Side-chain replacements in a minibinder against a Pseudomonas DUF3757 protein

The starting design is a 63-residue, three-helix minibinder that lies across strands and loops of its target, a DUF3757 domain-containing protein from Pseudomonas.

Target: MLKHVMCMLVLVVCMAGQAQGNQFCPDKSKIQTGTGYFQYQASGVLWQGPKVEPGEFIHAFSGAVFAPQKGDDRRSGLVEKCVYTNQRDELVVLRPCLSDVASSMSLADSLHWERENTSFDQLVYLCKENQPGNCAFNVKDNRR

Starting binder: KTIRDFRLGLAQVETEEDAEALFEEFLRSFEEHGASERTLDLLRRIYRAFLRRFREEQREAAQ

In silico complex, binder last:
Amino acid sequence: MLKHVMCMLVLVVCMAGQAQGNQFCPDKSKIQTGTGYFQYQASGVLWQGPKVEPGEFIHAFSGAVFAPQKGDDRRSGLVEKCVYTNQRDELVVLRPCLSDVASSMSLADSLHWERENTSFDQLVYLCKENQPGNCAFNVKDNRR
Amino acid sequence: KTIRDFRLGLAQVETEEDAEALFEEFLRSFEEHGASERTLDLLRRIYRAFLRRFREEQREAAQ
């Protein structure tokens, strides 16, 4: 009896330490303002936005920008921008702040991330979606 | 071109000169396609709000 319960508890702990699944830009409801800045931390990424202006709040998600580290590589780069609008339809951008063991990101979906050459001679992937859950990516540990 | 395209383009600029070039491109395109004055004013407001924050961030980064 007790041995079976102990085995079950060990399995639960081991599974809780497993690598995480797909990740996303923060849902607007999760973005905090308590520091005076738009912020959200999850999965080793601090999403840092601008200073919150009086009465300002995030109204909608507009899309995301992935910048490859090299060429058009979808497997190594950063989702460098999570793009929102405030209640006045104005731009609010959150950027990732990674730890000293900085990770790279990889795109998890080929359907929603479209390759584009910007007007500024940069190759990026754009996710033009209304829902962060449609802009899936993964965060990788630099040691792996 | 859409307002979303403009926002996503602005999110990617690295310099004020690029932001201005992008704004002029979108303004011209919207005018050519008969956008209302309300829509053009929205484009201008988005651009001005972006520039205010962009300049603040650049000043802080230069410290």

On helix 1, binder L8 rests against target G63, V83 and K128, while binder D5 forms a salt bridge with that lysine. The following loop and helix 2 meet target F120. On helix 3, binder R45, R52 and R53 pair with target glutamates. All structures and binding effects here are computed, not measured. Each mutant is compared with its parent, the best design so far.

1. Problem: Is binding gained or reduced with L10->V in helix 1? Solution: Greatly reduced, the prediction says. Binder L10 only grazes target L91, yet the valine mutant cannot be placed reliably on the target. So faint a contact does not explain the loss; beta-branched valine may support the helix less well.

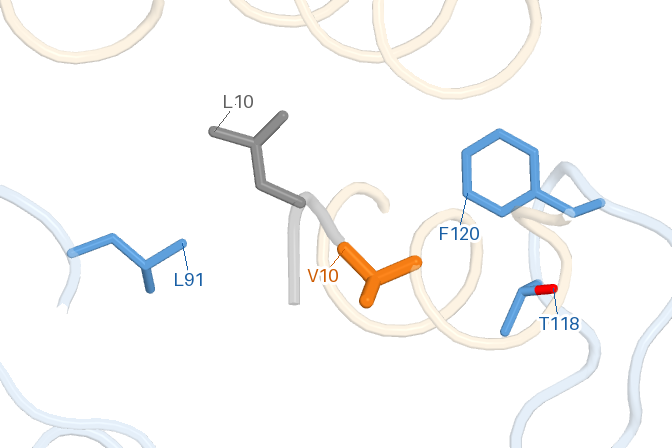
L10->V laid onto the parent's pose, with the old side chain gray, the new one orange, and target L91, T118 and F120 blue. In every panel, a dashed line is a polar contact in that particular model; the text follows the consensus of the predictions, so the two can differ.

2. Problem: Does A11->L in helix 1 do anything to binding at all? Solution: Yes, it weakens predicted binding. Leucine keeps the backbone hydrogen bond to target K81 and adds packing against target K81 and V83. However, binder R4 loses its bonds to target E129 and N130, and binder D5 its salt bridge, suggesting that the added bulk displaces the helix.

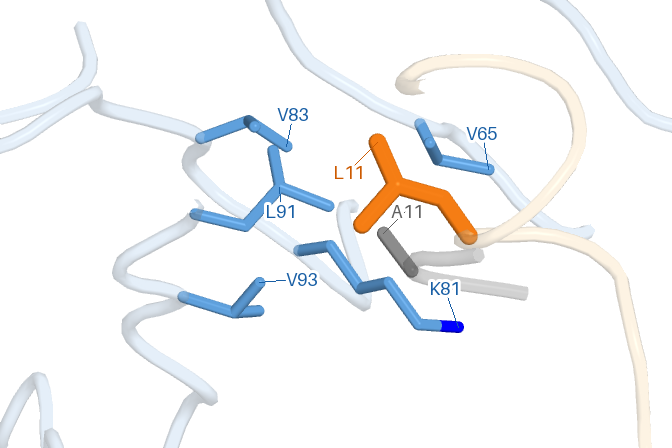
A11->L with target V65, K81, V83, L91 and V93.

3. Problem: Should the L8->Q mutant bind worse than the parent? Solution: Yes, it is expected to bind far worse. Leucine nestles against target G63, V83 and K128, whereas glutamine yields no dependable pose. A polar amide is probably costly to bury against this largely nonpolar patch.

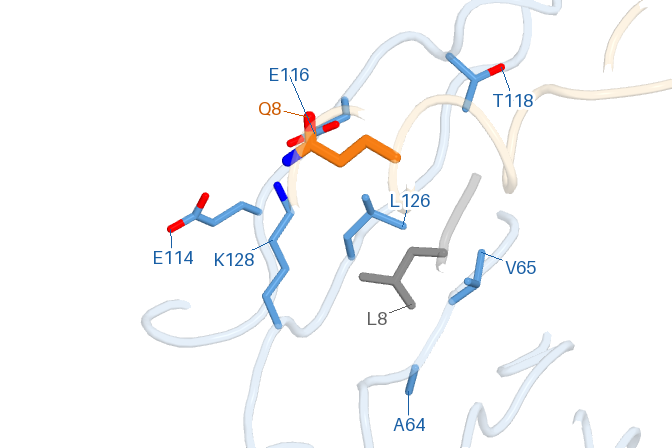
L8->Q laid onto the parent's pose, near target A64, V65, L126 and K128.

4. Problem: Is binding gained or reduced with Q12->L in helix 1? Solution: Neither; predicted binding is about unchanged. Glutamine touches target V65, and leucine reaches target T118 and V124 as well. The wider nonpolar contact brings no clear benefit, so the parent stays.

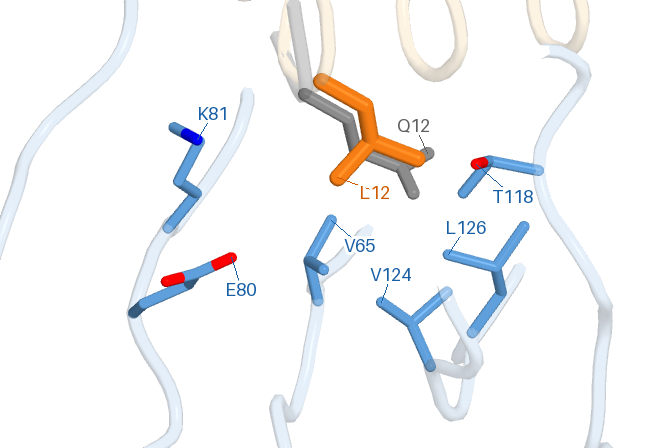
Q12->L with target V65, T118 and V124.

5. Problem: Does L10->M affect binding? Solution: Yes, it sharply weakens modelled binding. Leucine's light touch on target L91 gives way to no lasting contact, and the binder sits differently. Since valine also fares badly, leucine's particular shape may help hold the binder's helices in position.

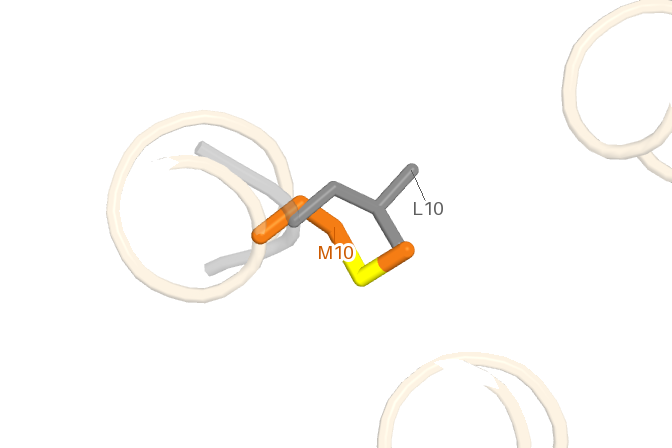
L10->M, with the parent laid onto the mutant's pose.

6. Problem: Should R45->L in helix 3 bind worse than the parent? Solution: Yes, far worse by prediction. Arginine lies against target R88, hydrogen-bonds to its backbone and forms a salt bridge with target E90. Leucine's side chain can make neither polar interaction, and no trustworthy pose emerges. A hydrophobic group may be unsuited to these charged surroundings.

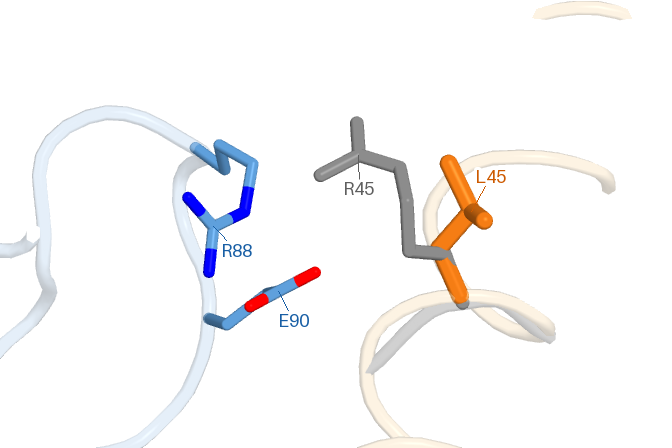
R45->L laid onto the parent's pose, beside target R88 and E90.

7. Problem: Is binding gained or reduced with R4->S in helix 1? Solution: Neither; it is computed to be about the same. Arginine hydrogen-bonds to target N130 and the backbones of target S62 and E129, and leans on target K128. Serine merely brushes S62. Arginine's bonds may do little more than repay the cost of immobilizing a long side chain. The parent stays.

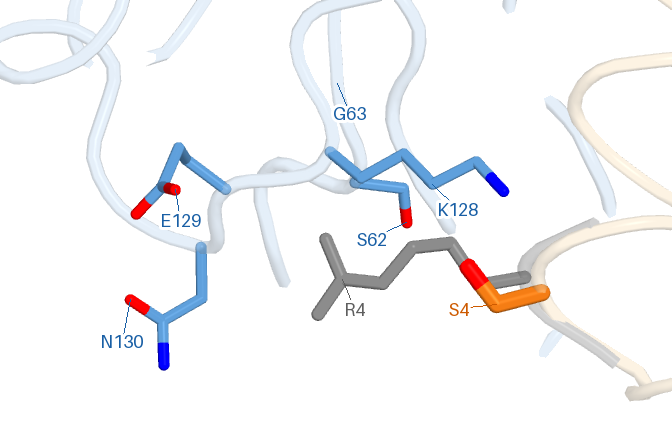
R4->S with target S62, K128, E129 and N130.

8. Problem: Does R53->I in helix 3 do anything to binding? Solution: Yes, predicted binding falls steeply. Arginine rests on target P50 and forms salt bridges with target E53 and E56; isoleucine only skims target L91. Binder R45 also loses its bridge to target E90. This acidic patch appears to need a long, positively charged partner.

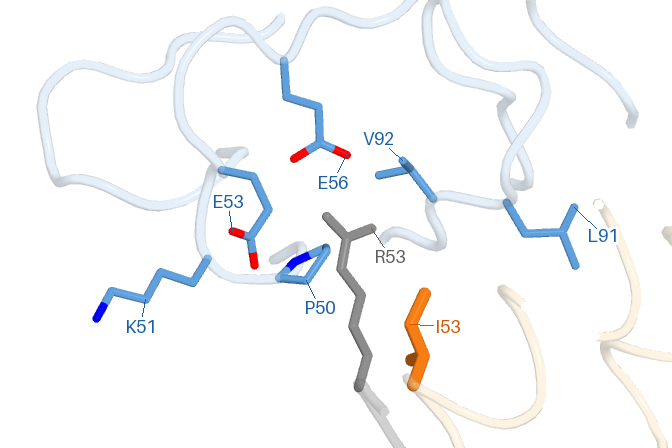
R53->I with target P50, E53, E56 and L91.

9. Problem: Should the R45->K mutant bind worse than the parent? Solution: No, it is predicted to bind better, and it becomes the parent. Lysine keeps none of arginine's steady contacts with target R88 and E90. Binder R7 trades its hydrogen bond and packing with target D89 for a salt bridge, but that bridge also appears in mutants 4 and 8, so the contacts leave the gain unexplained. Given leucine's result, positive charge or polarity may matter more here than direct contact.

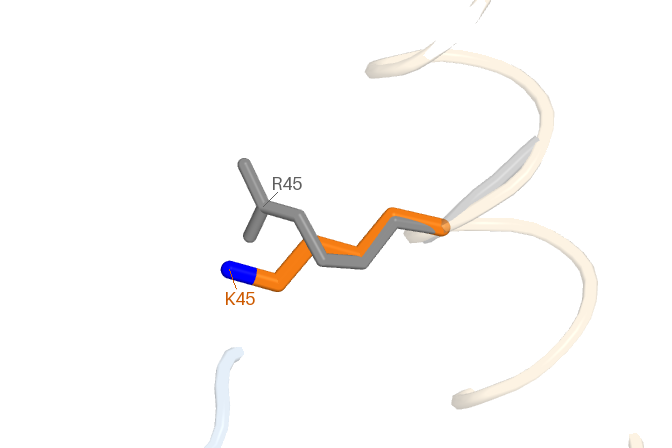
R45->K, with the earlier binder laid onto the mutant's pose.

10. Problem: Is binding gained or reduced with R4->G? Solution: Reduced, as modelled. Arginine's bonds to the backbones of target S62 and E129 disappear, along with its packing against target K128. Serine tolerates a similar loss in the earlier parent, so glycine's tendency to loosen helices may be the cause.

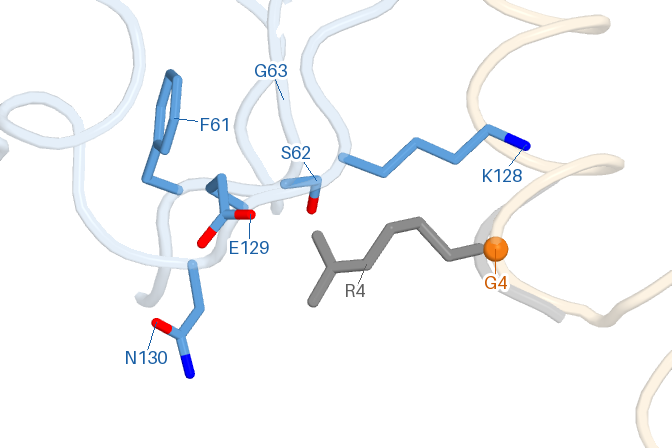
R4->G with target S62, K128 and E129.

11. Problem: Does E56->V in the binder's helix 3 change binding at all? Solution: Yes, it strengthens predicted binding and is carried forward. Both side chains make only glancing contact with target E53, while binder R53 gains packing against target E90. Removing a negative charge beside the target's glutamates plausibly relieves repulsion, although binder D5 now lies near the similarly charged target E116.

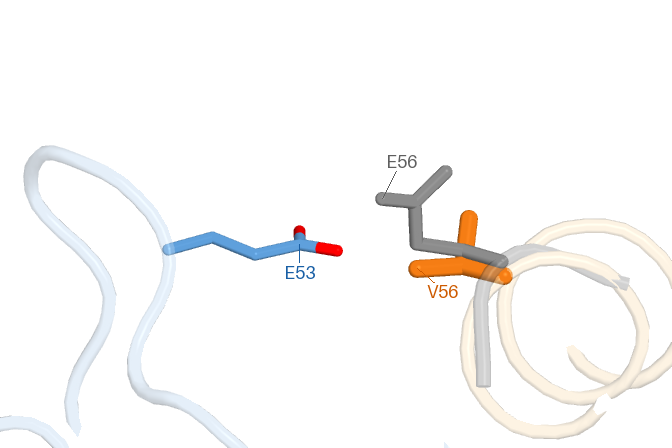
Binder E56->V with target E53.

12. Problem: Should the R4->Q mutant bind worse than the parent? Solution: No, it is expected to bind better, and it is the new parent. Glutamine retains the bond to target S62's backbone and the contact with target K128, giving up the bonds to target E129 and N130. Binder L8 now reaches target L126, and binder R53 settles against target E53, no longer close to the positive target R88. The shorter, neutral side chain may let the whole binder seat better.

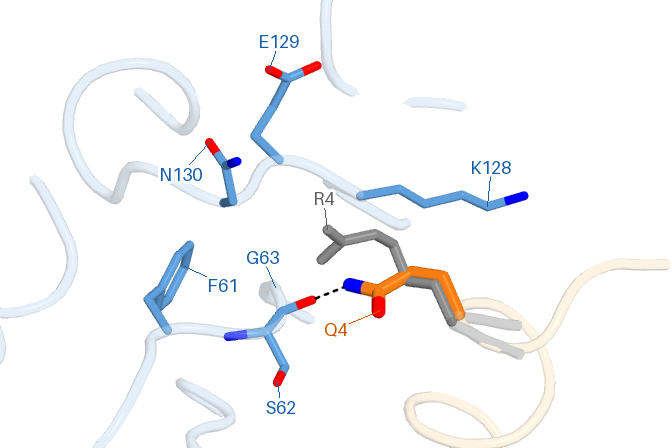
R4->Q with target S62, K128, E129 and N130.

13. Problem: Is binding gained or reduced with A11->M? Solution: Predicted binding is greatly reduced. In this parent, alanine touches target V83. Methionine adds target G63 and A64 and a backbone bond to target K81, but binder L8 loses G63 and binder Q4 loses its hold on target S62 and K128. As with leucine, extra bulk seems to disturb contacts further along helix 1.

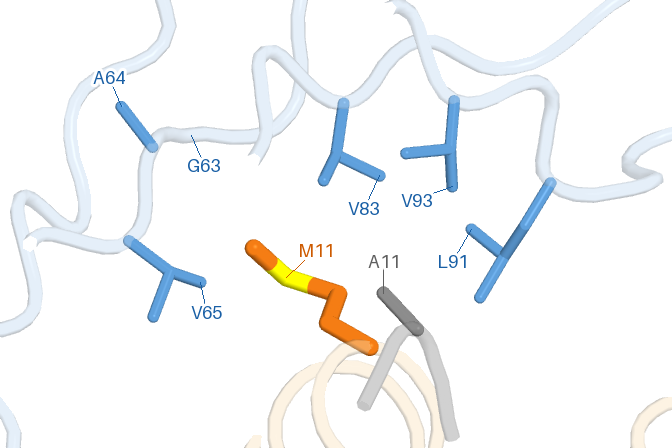
A11->M with target G63, A64 and V83.

14. Problem: Does R53->T make any difference to binding? Solution: Yes, it severely weakens computed binding. Threonine still touches target E90 but loses arginine's salt bridges to target E53 and E56 and its bond to target K51's backbone. Contacts with target S119, F120 and L126 are lost elsewhere. Like isoleucine, threonine is short, branched and uncharged, so polarity alone is apparently insufficient.

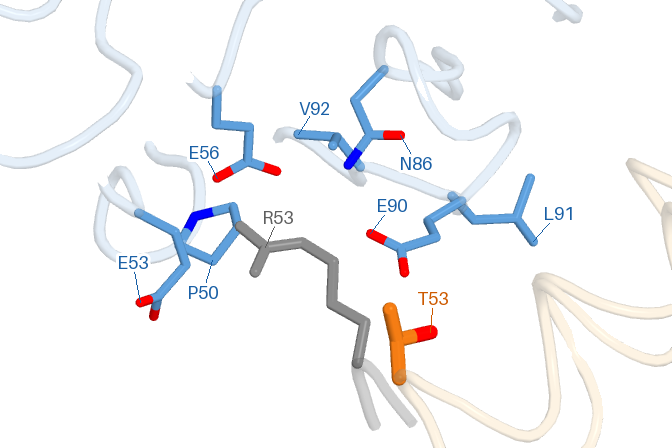
R53->T with target P50, E53, E56 and E90.

15. Problem: Should the A11->T mutant bind worse than the parent? Solution: Yes, the prediction is weaker binding. Threonine extends alanine's contact with target V83 to target K81 and V93. Meanwhile, binder Q12, F50 and R53 lose packing against target V65, L91 and E53, respectively. Even a modest enlargement seems to crowd this site.

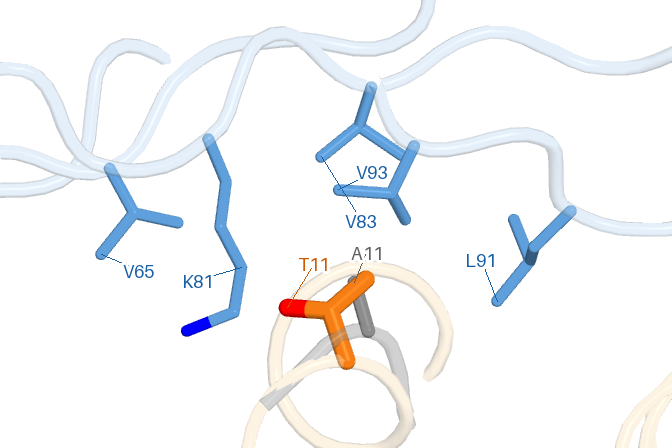
A11->T with target V65, K81, V83, L91 and V93.

16. Problem: Is binding gained or reduced with Q4->H? Solution: Reduced, according to the prediction. Histidine keeps glutamine's contacts, adding packing against target S62 and a bond to target K128's backbone. However, binder L8 loses target L126 and binder R53 loses its packing against target E53, both gained with glutamine. The rigid ring may improve the local fit at the expense of the wider interface.

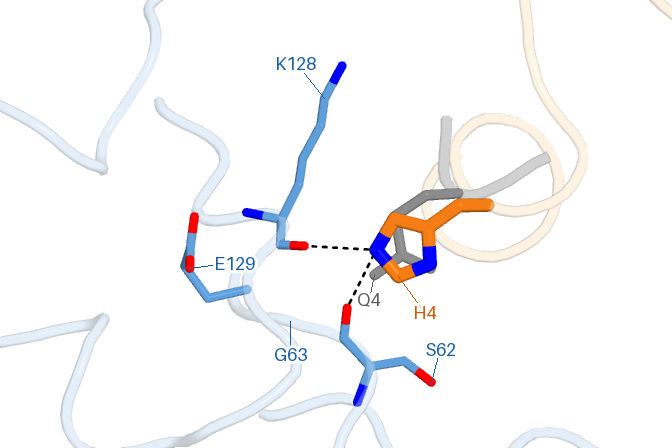
Q4->H with target S62, G63, K128 and E129.

The best design overall is mutant 12, which carries R4->Q, R45->K and E56->V. It is predicted to bind far better than the starting design, and its interface is modelled with confidence.

Final binder: KTIQDFRLGLAQVETEEDAEALFEEFLRSFEEHGASERTLDLLRKIYRAFLRRFRVEQREAAQ

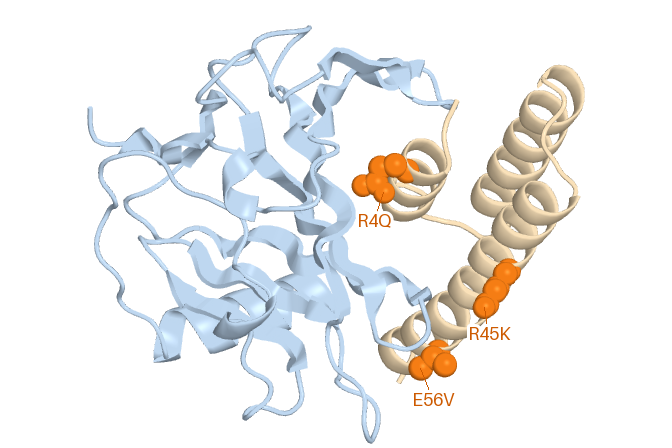
The final complex, with the target pale blue, the binder pale orange, and binder Q4, K45 and V56 as orange spheres.

Against this target, the predictions favor a closely seated helix 1, with hydrophobic L8 against target G63, V83, L126 and K128, and small A11 against target V83. Binder L10 is worth keeping despite its scant contact. Glutamine is the favored choice among those tried at binder position 4, while position 12 accepts glutamine or leucine. Binder D5 and R7 form salt bridges with target K128 and D89, though neither is tested by replacement.

On helix 3, the predictions favor the reach and positive charge of R53 opposite target E53 and E56, with lysine at binder position 45 and uncharged valine over glutamate at position 56. They argue against binders with glycine at 4, a polar side chain at 8, anything larger than alanine at 11, a hydrophobic residue at 45, or a short, neutral one at 53. They also disfavor extra contacts at one position that cost the binder its fit elsewhere.